# Reading an antibody interface on FliT

An aspartate on a helix of the Psychromonas flagellar protein FliT meets three kinds of antibody side chain at once: a serine, a lysine and a pair of phenylalanines. Hydrophobic residues lie to one side of it and a run of mixed charges to the other. All structures and outcomes here are computed predictions, untested by experiment.

Target sequence: MNNIKAKLEQIFEFEKELNILLDEEDYESFKQQQDLFAAQLKDFLKKYSQAELNEEITQLKRLDDLVEKLRERADIDAKKLKAQSLKMQRNKSKINAYK

Starting antibody Fv: VH: EVQLVESGGGLVQPGGSLRLSCAASGFTFGDYDMNWVRQAPGKGLEWVGEINRKELGGTTHYAESVKGRFTISRDDSKNSLYLQMNSLKTEDTAVYYCARDLGGYPYYDDEEAIKDPWGQGTTVTVSS VL: DIVMTQTPLSLSVTPGQPASISCKSSQSVLSEFGFIKLNWVLQKPGQSPQRLIYEASKRDSGVPDRFSGSGSGTDFTLKISRVEAEDVGVYYCMQSYAPHTFGQGTKLEIK

Co-folded model of the target and the binder:
């Protein structure tokens, strides 16, 4: 059986890395890493029994709060990402041969 | 015991500014997200915004109705929450409440996490 | 923003009778961890709001067991099994999944 506490620490660290990407305004990397984070969360919740998850309920609620705040932050930055994407599309319209 | 006390309300003309304060006691202020909620006379509750706890870097989020005009800040060393209100409109007339961790679940130490307290409110009237 | 819609907006109830309040959200308020980010808040006359229910169905400390919440996803219900005079006030549902929003409120009166 994998150590649920060690796996939780990995998920907390990944959430921290996502926030760093937003701090750096690296929205392309953030979007890619956010999909991986979501998949890792789903796999974690399926891997462990309800009894094992309940033993860590305090940390799960803390992580749930952090994920909620990350979603809120990402929603705010979606406007910036859209504007950045429109700039890149305009600037790369003559260079982008790859579709 | 956990207490929140709002102050700084008053009468102000449209276009004016006002700064509200919320003094906190009875808990480790820096560990909690804080919120402002308002209630116009005879109306329901409206969330104004939040400021996240120190662990999350004190980031802020606002309702669309106040974005660009209101600024939430905190001073954890003084256990204080602030709401700077600029470009006030008559529709900003309300009782303003501060609330700890509004709707959130206390994520540590169940013995401290009984209720999310609200202050008693401070009244802001925006009128010519 | 997630819109919270309450029905009814007003109730008049004979003491000792049950009451039921519905709240619908415009989108799911269920977190990926299975936590339901739905709260019920009561504002008694002349008082500040106080939370009654969190996670859709869990009572805060000191809340009488005649209050019960249920629902998931987008449809939620607050029930009071036997209304007492002290239950008078305005009941709000509030979601905390995204930037917080309140329902319109349901005023409960004794007749």
């Amino acid at each position: 059986m994998n150590n649920i506490k060690a796996k939780l620490e990995q998920i907390f660290e990944f959430e921290k890395e996502l926030n760093i990407l937003l701090d750096e305004e690296d929205y392309e990397s953030f979007k890619q890493q956010q999909d991986l984070f979501a998949a890792q969360l789903k796999d974690f919740l399926k891997k462990y029994s309800q009894a094992e998850l309940n033993e860590e309920i305090t940390q799960l609620k803390r992580l749930d709060d952090l994920v909620e705040k990350l979603r809120e932050r990402a929603d705010i930055d979606a406007k910036k990402l859209k504007a950045q994407s429109l700039k890149m599309q305009r600037n790369k319209s003559k260079i982008n041969a790859y579709k | 015991e956990v207490q929140l006390v709002e102050s700084g309300g008053g009468l102000v003309q449209p276009g004016g500014s006002l700064r509200l304060s919320c003094a906190a006691s009875g808990f480790t202020f820096g560990d909690y997200d804080m919120n402002w909620v308002r209630q116009a006379p005879g109306k329901g509750l409206e969330w104004v915004g939040e400021i996240n706890r120190k662990e999350l870097g004190g980031t802020t989020h606002y309702a669309e109705s106040v974005k660009g005009r209101f600024t939430i800040s905190r001073d954890d060393s003084k256990n204080s929450l602030y709401l700077q209100m600029n470009s006030l409109k008559t529709e900003d007339t309300a009782v303003y409440y501060c609330a700890r961790d509004l709707g959130g679940y206390p994520y540590y130490d169940d013995e401290e996490a009984i209720k999310d307290p609200w202050g008693q409110g401070t009244t802001v009237t925006v009128s010519s | 923003d997630i819109v919270m819609t309450q029905t009814p907006l007003s109730l008049s109830v004979t003491p000792g009778q049950p009451a039921s309040i519905s709240c619908k959200s415009s989108q799911s308020v269920l977190s990926e961890f299975g936590f339901i980010k739905l709260n019920w808040v009561l504002q008694k006359p002349g008082q500040s709001p106080q939370r009654l229910i969190y996670e859709a169905s869990k009572r805060d400390s000191g809340v009488p067991d005649r209050f019960s919440g249920s629902g998931s996803g987008t449809d939620f219900t607050l029930k009071i099994s036997r209304v007492e005079a002290e239950d008078v006030g305005v009941y709000y549902c509030m979601q905390s999944y995204a930037p917080h929003t309140f329902g319109q409120g349901t005023k409960l009166e004794i007749k």

HC and LC mark the antibody's heavy and light chains, each numbered sequentially, and residues without either label belong to FliT. Each variant is made from and compared with the parent, the best design so far.

## The charged helix face

Problem: HC R53 forms a salt bridge with D65, and HC Y107 rests against R62. What does HC R53→Y/HC Y107→W do?

Solution: The pair is expected to hurt and is dropped. The antibody cannot be placed reliably on FliT. Losing the salt bridge may matter, but the bulkier tryptophan could also contribute.

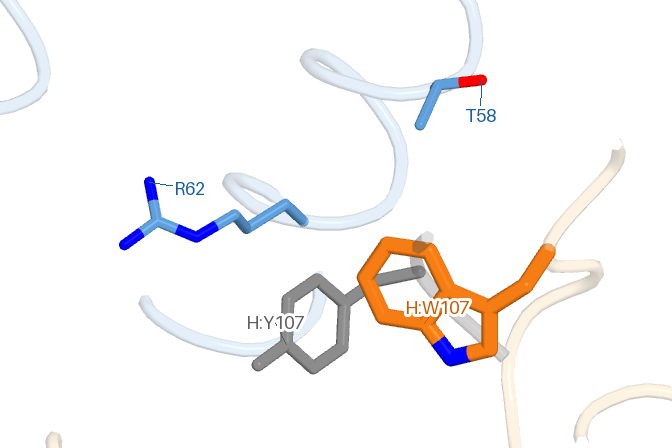
HC Y107→W near T58 and R62, overlaid on the parent's pose, with the old side chain gray, the new one orange and FliT residues blue. Throughout, dashed lines are the polar contacts of just the one model drawn; some don't hold up in repeat predictions, and the text doesn't count them.

Problem: HC D33 pairs with K69 but lies near the like-charged D65. How does HC D33→W fare?

Solution: Predicted affinity is lower, so the parent stays. No dependable pose emerges. Relieving repulsion probably does not make up for losing a charge pair and fitting in a large ring.

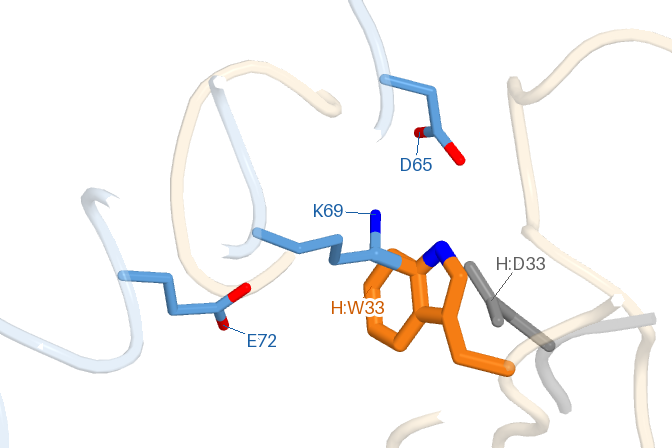
HC D33→W beside D65, K69 and E72.

Problem: HC E50 bridges to K69 near the acidic E72, while LC S31 hydrogen-bonds to D64. What follows from HC E50→D/LC S31→E?

Solution: This is expected to be a weaker binder and is set aside. Its placement is uncertain, but aspartate may fall short of K69, and glutamate may repel D64.

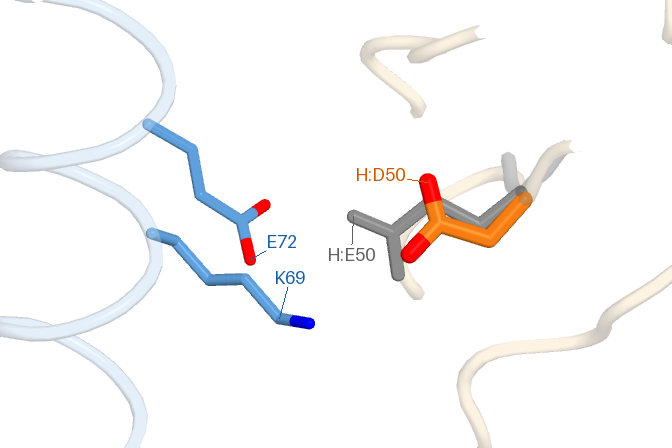
HC E50→D near K69 and E72, overlaid on the parent's pose.

Problem: HC E55 pairs with R62, and LC S31 bonds to D64. What about HC E55→Q/LC S31→Y?

Solution: The combination is predicted to be deleterious, and the parent stands. The new contacts are unresolved. Glutamine gives up a charge, and tyrosine may crowd a space that fits serine.

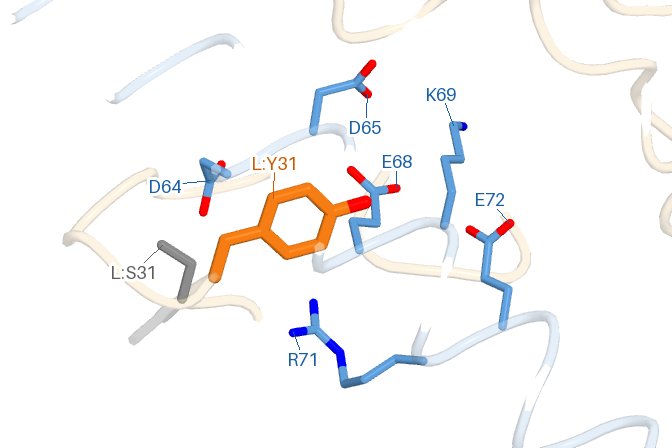
LC S31→Y near D64, E68 and R71, overlaid on the parent's pose.

## The light-chain loops

Problem: LC E55 makes a salt bridge with K61, and LC A98 only grazes E68 and E72. How does LC E55→Y/LC A98→T compare?

Solution: Predicted affinity is higher, and this becomes the parent. The tyrosine lies against K61, and the threonine makes a backbone hydrogen bond with E68. LC Y97 also meets E68 while losing its bond to R71, and LC K58 no longer sits near the like-charged K61. Either substitution could account for the gain.

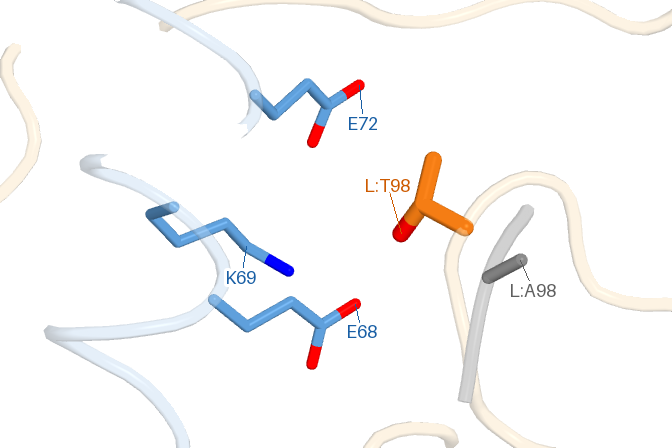
LC A98→T near E68, K69 and E72, with the earlier antibody overlaid on the new pose.

Problem: LC F33 nestles among L41, L45, L63, D64 and V67, while LC F35 covers I57, L60, K61 and D64. What does LC F33→L/LC F35→Y do?

Solution: It is expected to hurt, so both phenylalanines stay. Leucine reaches L60 but misses L45 and V67, and tyrosine retains only I57 and D64. Poorer coverage of the hydrophobic patch is the likely cost.

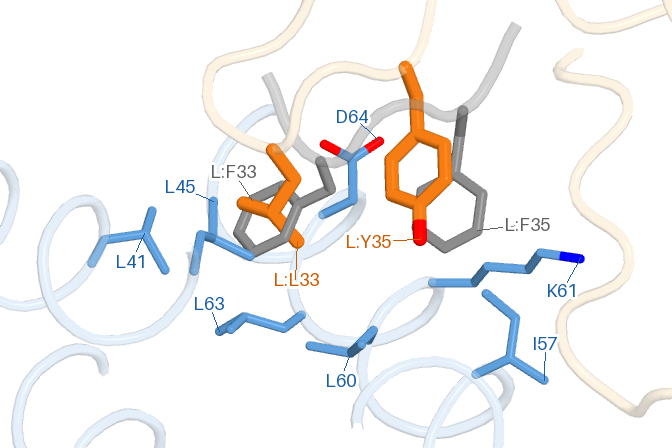
LC F33→L/LC F35→Y among L41, L45, I57, L60 and D64.

## Around R62, D64 and D65

Problem: HC P106 sits against K61. What happens with HC P106→W?

Solution: The substitution is predicted to be neutral and is not kept. Tryptophan merely brushes T58, so its extra surface apparently goes unused.

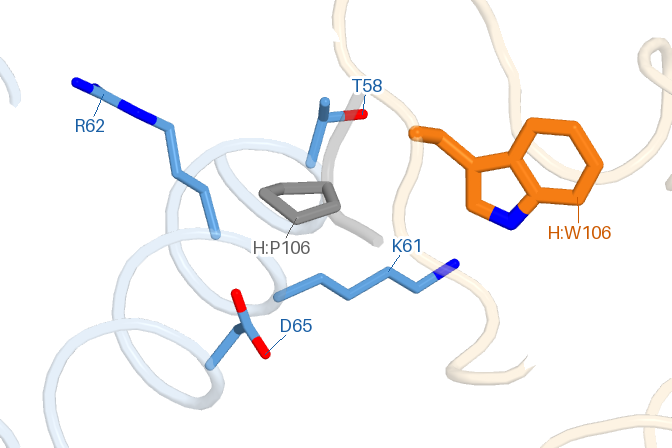
HC P106→W near T58, K61, R62 and D65.

Problem: HC R53 pairs with D65, LC S31 bonds to D64, and LC T98 has a backbone bond with E68. How does HC R53→D/LC S31→K/LC T98→H fare?

Solution: Predicted affinity is far lower, and the variant is dropped. No trustworthy pose is found. An acid facing D65 is a plausible cause, though the three effects cannot be separated.

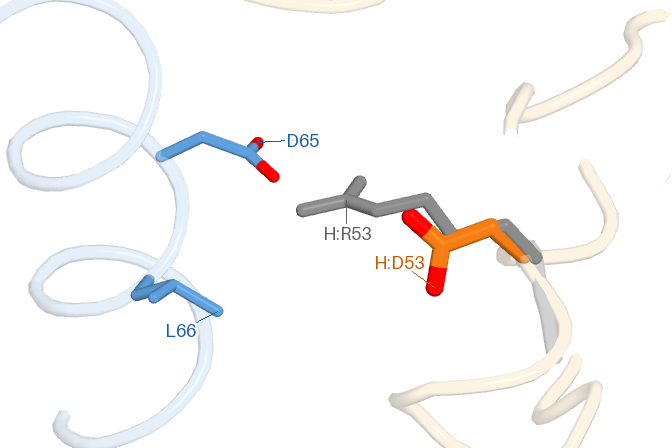
HC R53→D near D65 and L66, overlaid on the parent's pose.

Problem: LC S31 bonds to D64, and LC Y97 leans on E68. What comes of LC S31→G/LC Y97→D?

Solution: This is expected to be a much weaker binder, so the parent remains. The complex is poorly defined. Glycine lacks serine's hydrogen-bonding hydroxyl, and aspartate probably repels E68.

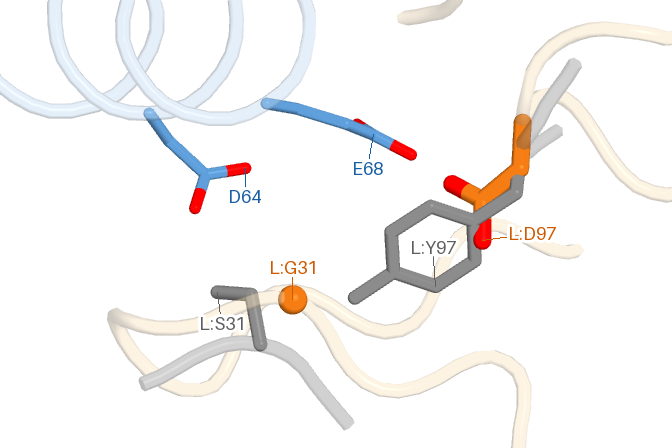
LC S31→G/LC Y97→D beside D64 and E68.

Problem: In this parent, HC Y107 only skims R62. What does HC Y107→K change?

Solution: Predicted affinity is about the same, and tyrosine stays. Lysine finds no lasting partner, suggesting that this position contributes little.

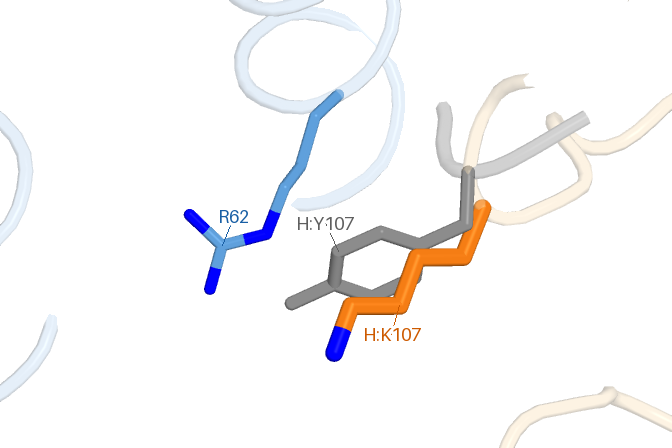
HC Y107→K near R62.

## The first LC loop and its surroundings

Problem: HC D33 lies near D65, LC F33 occupies the patch around L41, L45 and L63, and LC Y97 touches E68. What about HC D33→T/LC F33→Y/LC Y97→P?

Solution: The set is predicted to be deleterious and is discarded. The antibody shifts, with LC Y33 bonding to Q34 and touching F37, A38, L41 and V67. Threonine and proline make no stable contacts. HC E55 trades R62 for K69, and LC S31 loses D64. The new hydroxyl may draw the ring out of its patch, but any of the substitutions could drive the shift.

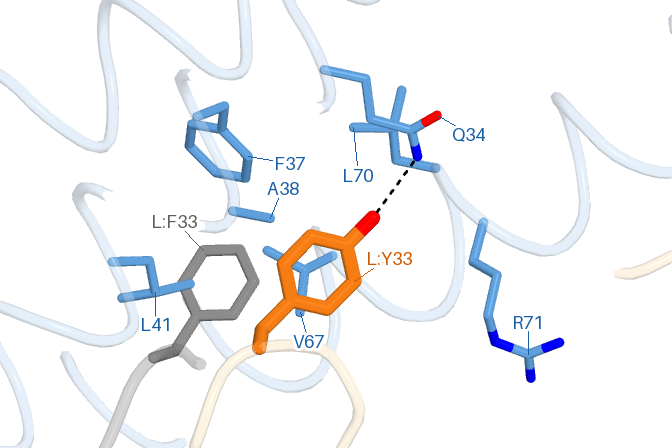
LC F33→Y near Q34, F37, A38 and L41, with the earlier antibody overlaid on the new pose.

Problem: LC S31 bonds to D64, and LC E32 forms a salt bridge with R71. How does LC S31→K/LC E32→D compare?

Solution: It is expected to hurt and is not kept. In a shifted pose, the lysine pairs with E68 and the aspartate just brushes L45. LC K37 loses its bridges to D64 and E68, and LC T98 its bond to E68. The new charge pair seems to displace more than it adds.

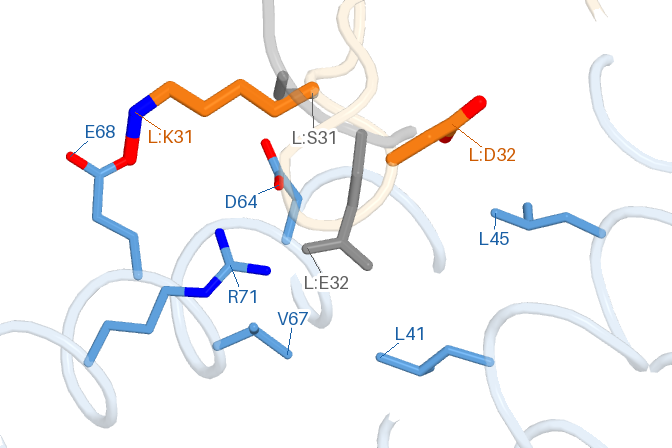
LC S31→K/LC E32→D near L45, D64, E68 and R71.

## The heavy-chain loops and the flanks of the site

Problem: HC E55 pairs with R62, and LC E32 with R71. What follows from HC E55→Y/LC E32→D?

Solution: The pair is predicted to be neutral, leaving the parent in place. Tyrosine bonds to E15 and lies against K16 and L66, perhaps offsetting the loss of the R62 bridge and of LC T98's bond to E68. Aspartate still reaches R71, which suggests that LC S31→K was the main liability in the previous variant.

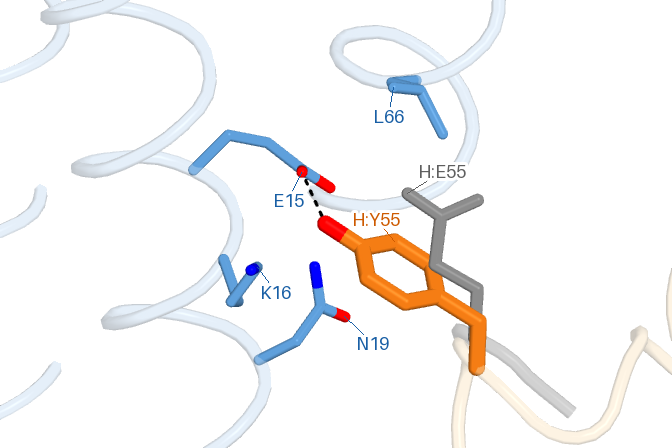
HC E55→Y near E15, K16 and L66, with the earlier antibody overlaid on the new pose.

Problem: HC L56 presses against L66 and K69. What does HC L56→A do?

Solution: It is expected to help and is carried forward. Alanine keeps only K69, but HC N52 now touches K69 too, and LC F33 gains L60. The smaller side chain may let the antibody settle closer, even though HC R53 ends up near the like-charged K69.

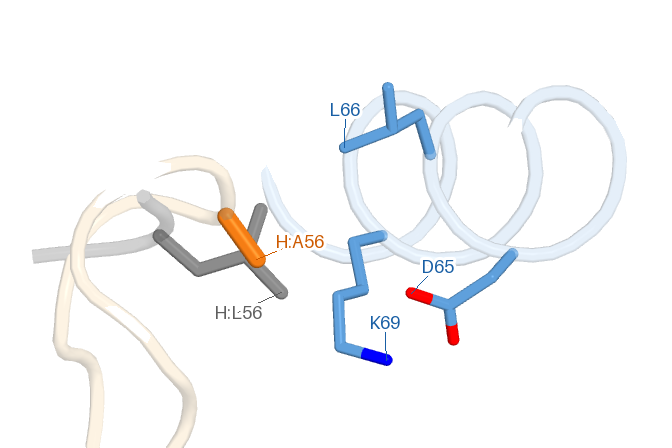
HC L56→A beside D65, L66 and K69.

Problem: HC Y105 lies along K61. How does HC Y105→K fare?

Solution: Predicted affinity is essentially unchanged, and tyrosine is retained. The lysine scarcely meets K61. The contacts do not explain why losing the ring costs so little.

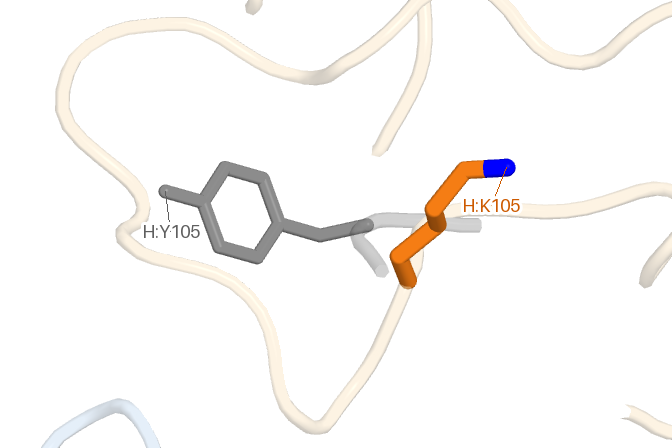
HC Y105→K, with the earlier antibody overlaid on the new pose and no FliT residue close enough to draw.

Problem: HC G57 has no regular partner, LC Y55 rests on K61, and LC Y97 on E68. What comes of HC G57→Q/LC Y55→E/LC Y97→K?

Solution: The set is predicted to be beneficial and becomes the parent. Glutamine reaches N19, the restored glutamate pairs with K61, and lysine pairs with E68. LC E32 gains backbone bonds with D64 and E68, while LC K37 loses D64 and the phenylalanines lose some packing. Better charge matching is a plausible reason, though no single substitution can be credited.

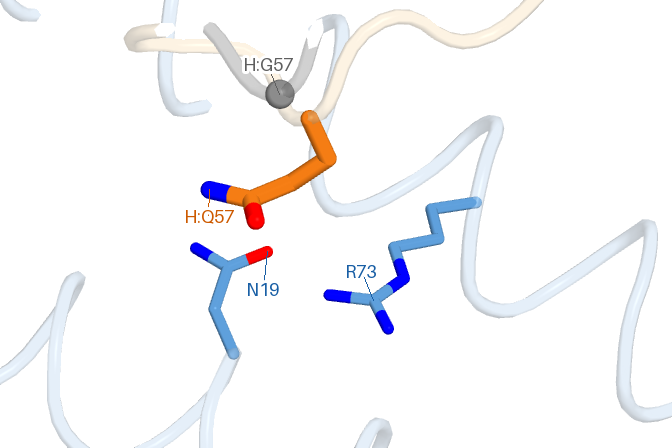
HC G57→Q near N19 and R73.

Problem: HC Q57 touches N19, and LC T98 now only grazes E72. What about HC Q57→K/LC T98→S?

Solution: This variant is expected to bind about as well as the parent and is not adopted. Lysine keeps N19 and adds a salt bridge with D23, while serine makes no persistent contact. A bridge at the rim may be too exposed to water to add much.

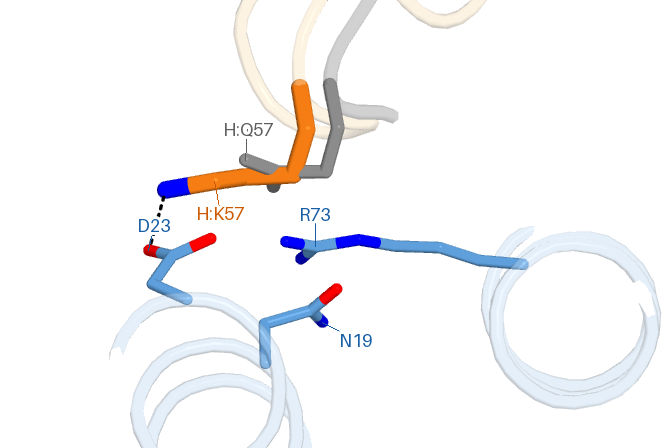
HC Q57→K near N19, D23 and R73.

## The interface as a whole

The best design differs from the start by HC L56→A/HC G57→Q/LC Y97→K/LC A98→T. Its predicted affinity is far higher, and its interface is modelled with confidence.

Final sequence: VH: EVQLVESGGGLVQPGGSLRLSCAASGFTFGDYDMNWVRQAPGKGLEWVGEINRKEAQGTTHYAESVKGRFTISRDDSKNSLYLQMNSLKTEDTAVYYCARDLGGYPYYDDEEAIKDPWGQGTTVTVSS VL: DIVMTQTPLSLSVTPGQPASISCKSSQSVLSEFGFIKLNWVLQKPGQSPQRLIYEASKRDSGVPDRFSGSGSGTDFTLKISRVEAEDVGVYYCMQSKTPHTFGQGTKLEIK

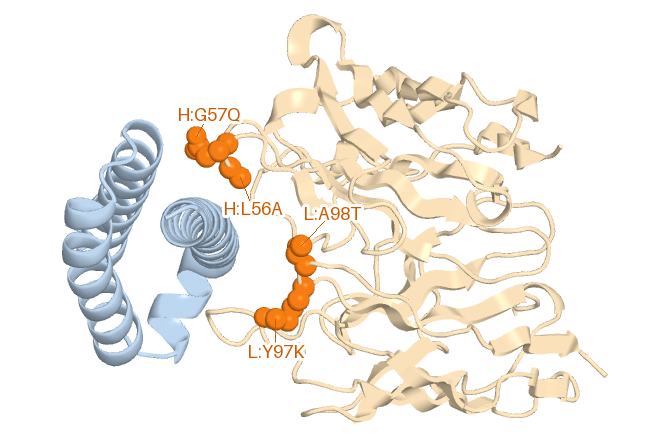
The final complex, with FliT pale blue, the antibody pale orange and side chains that differ from the start as orange spheres.

On FliT's hydrophobic patch of L41, L45, I57, L60 and L63, the predictions favor phenylalanines at LC 33 and LC 35. Beside them, they favor a small hydrogen-bonding serine at LC 31 for D64. Every variant that replaces it is predicted to be weaker, although each also carries other substitutions.

Along the charged helix, the favored design matches opposite charges: LC E55 with K61, HC E55 with R62, HC R53 with D65, LC K97 with E68, HC D33 with K69 and LC E32 with R71. Not every pair appears essential, since tyrosine is tolerated at position 55 of either chain. Alanine is preferred to leucine at HC 56, whereas HC 105 to 107 appear indifferent to the single substitutions tried.

The predictions argue against a bulky ring at HC 33. Less directly, they also argue against placing acids opposite D64, D65 or E68, and against changes that pull the first LC loop away from D64 and its hydrophobic neighbors.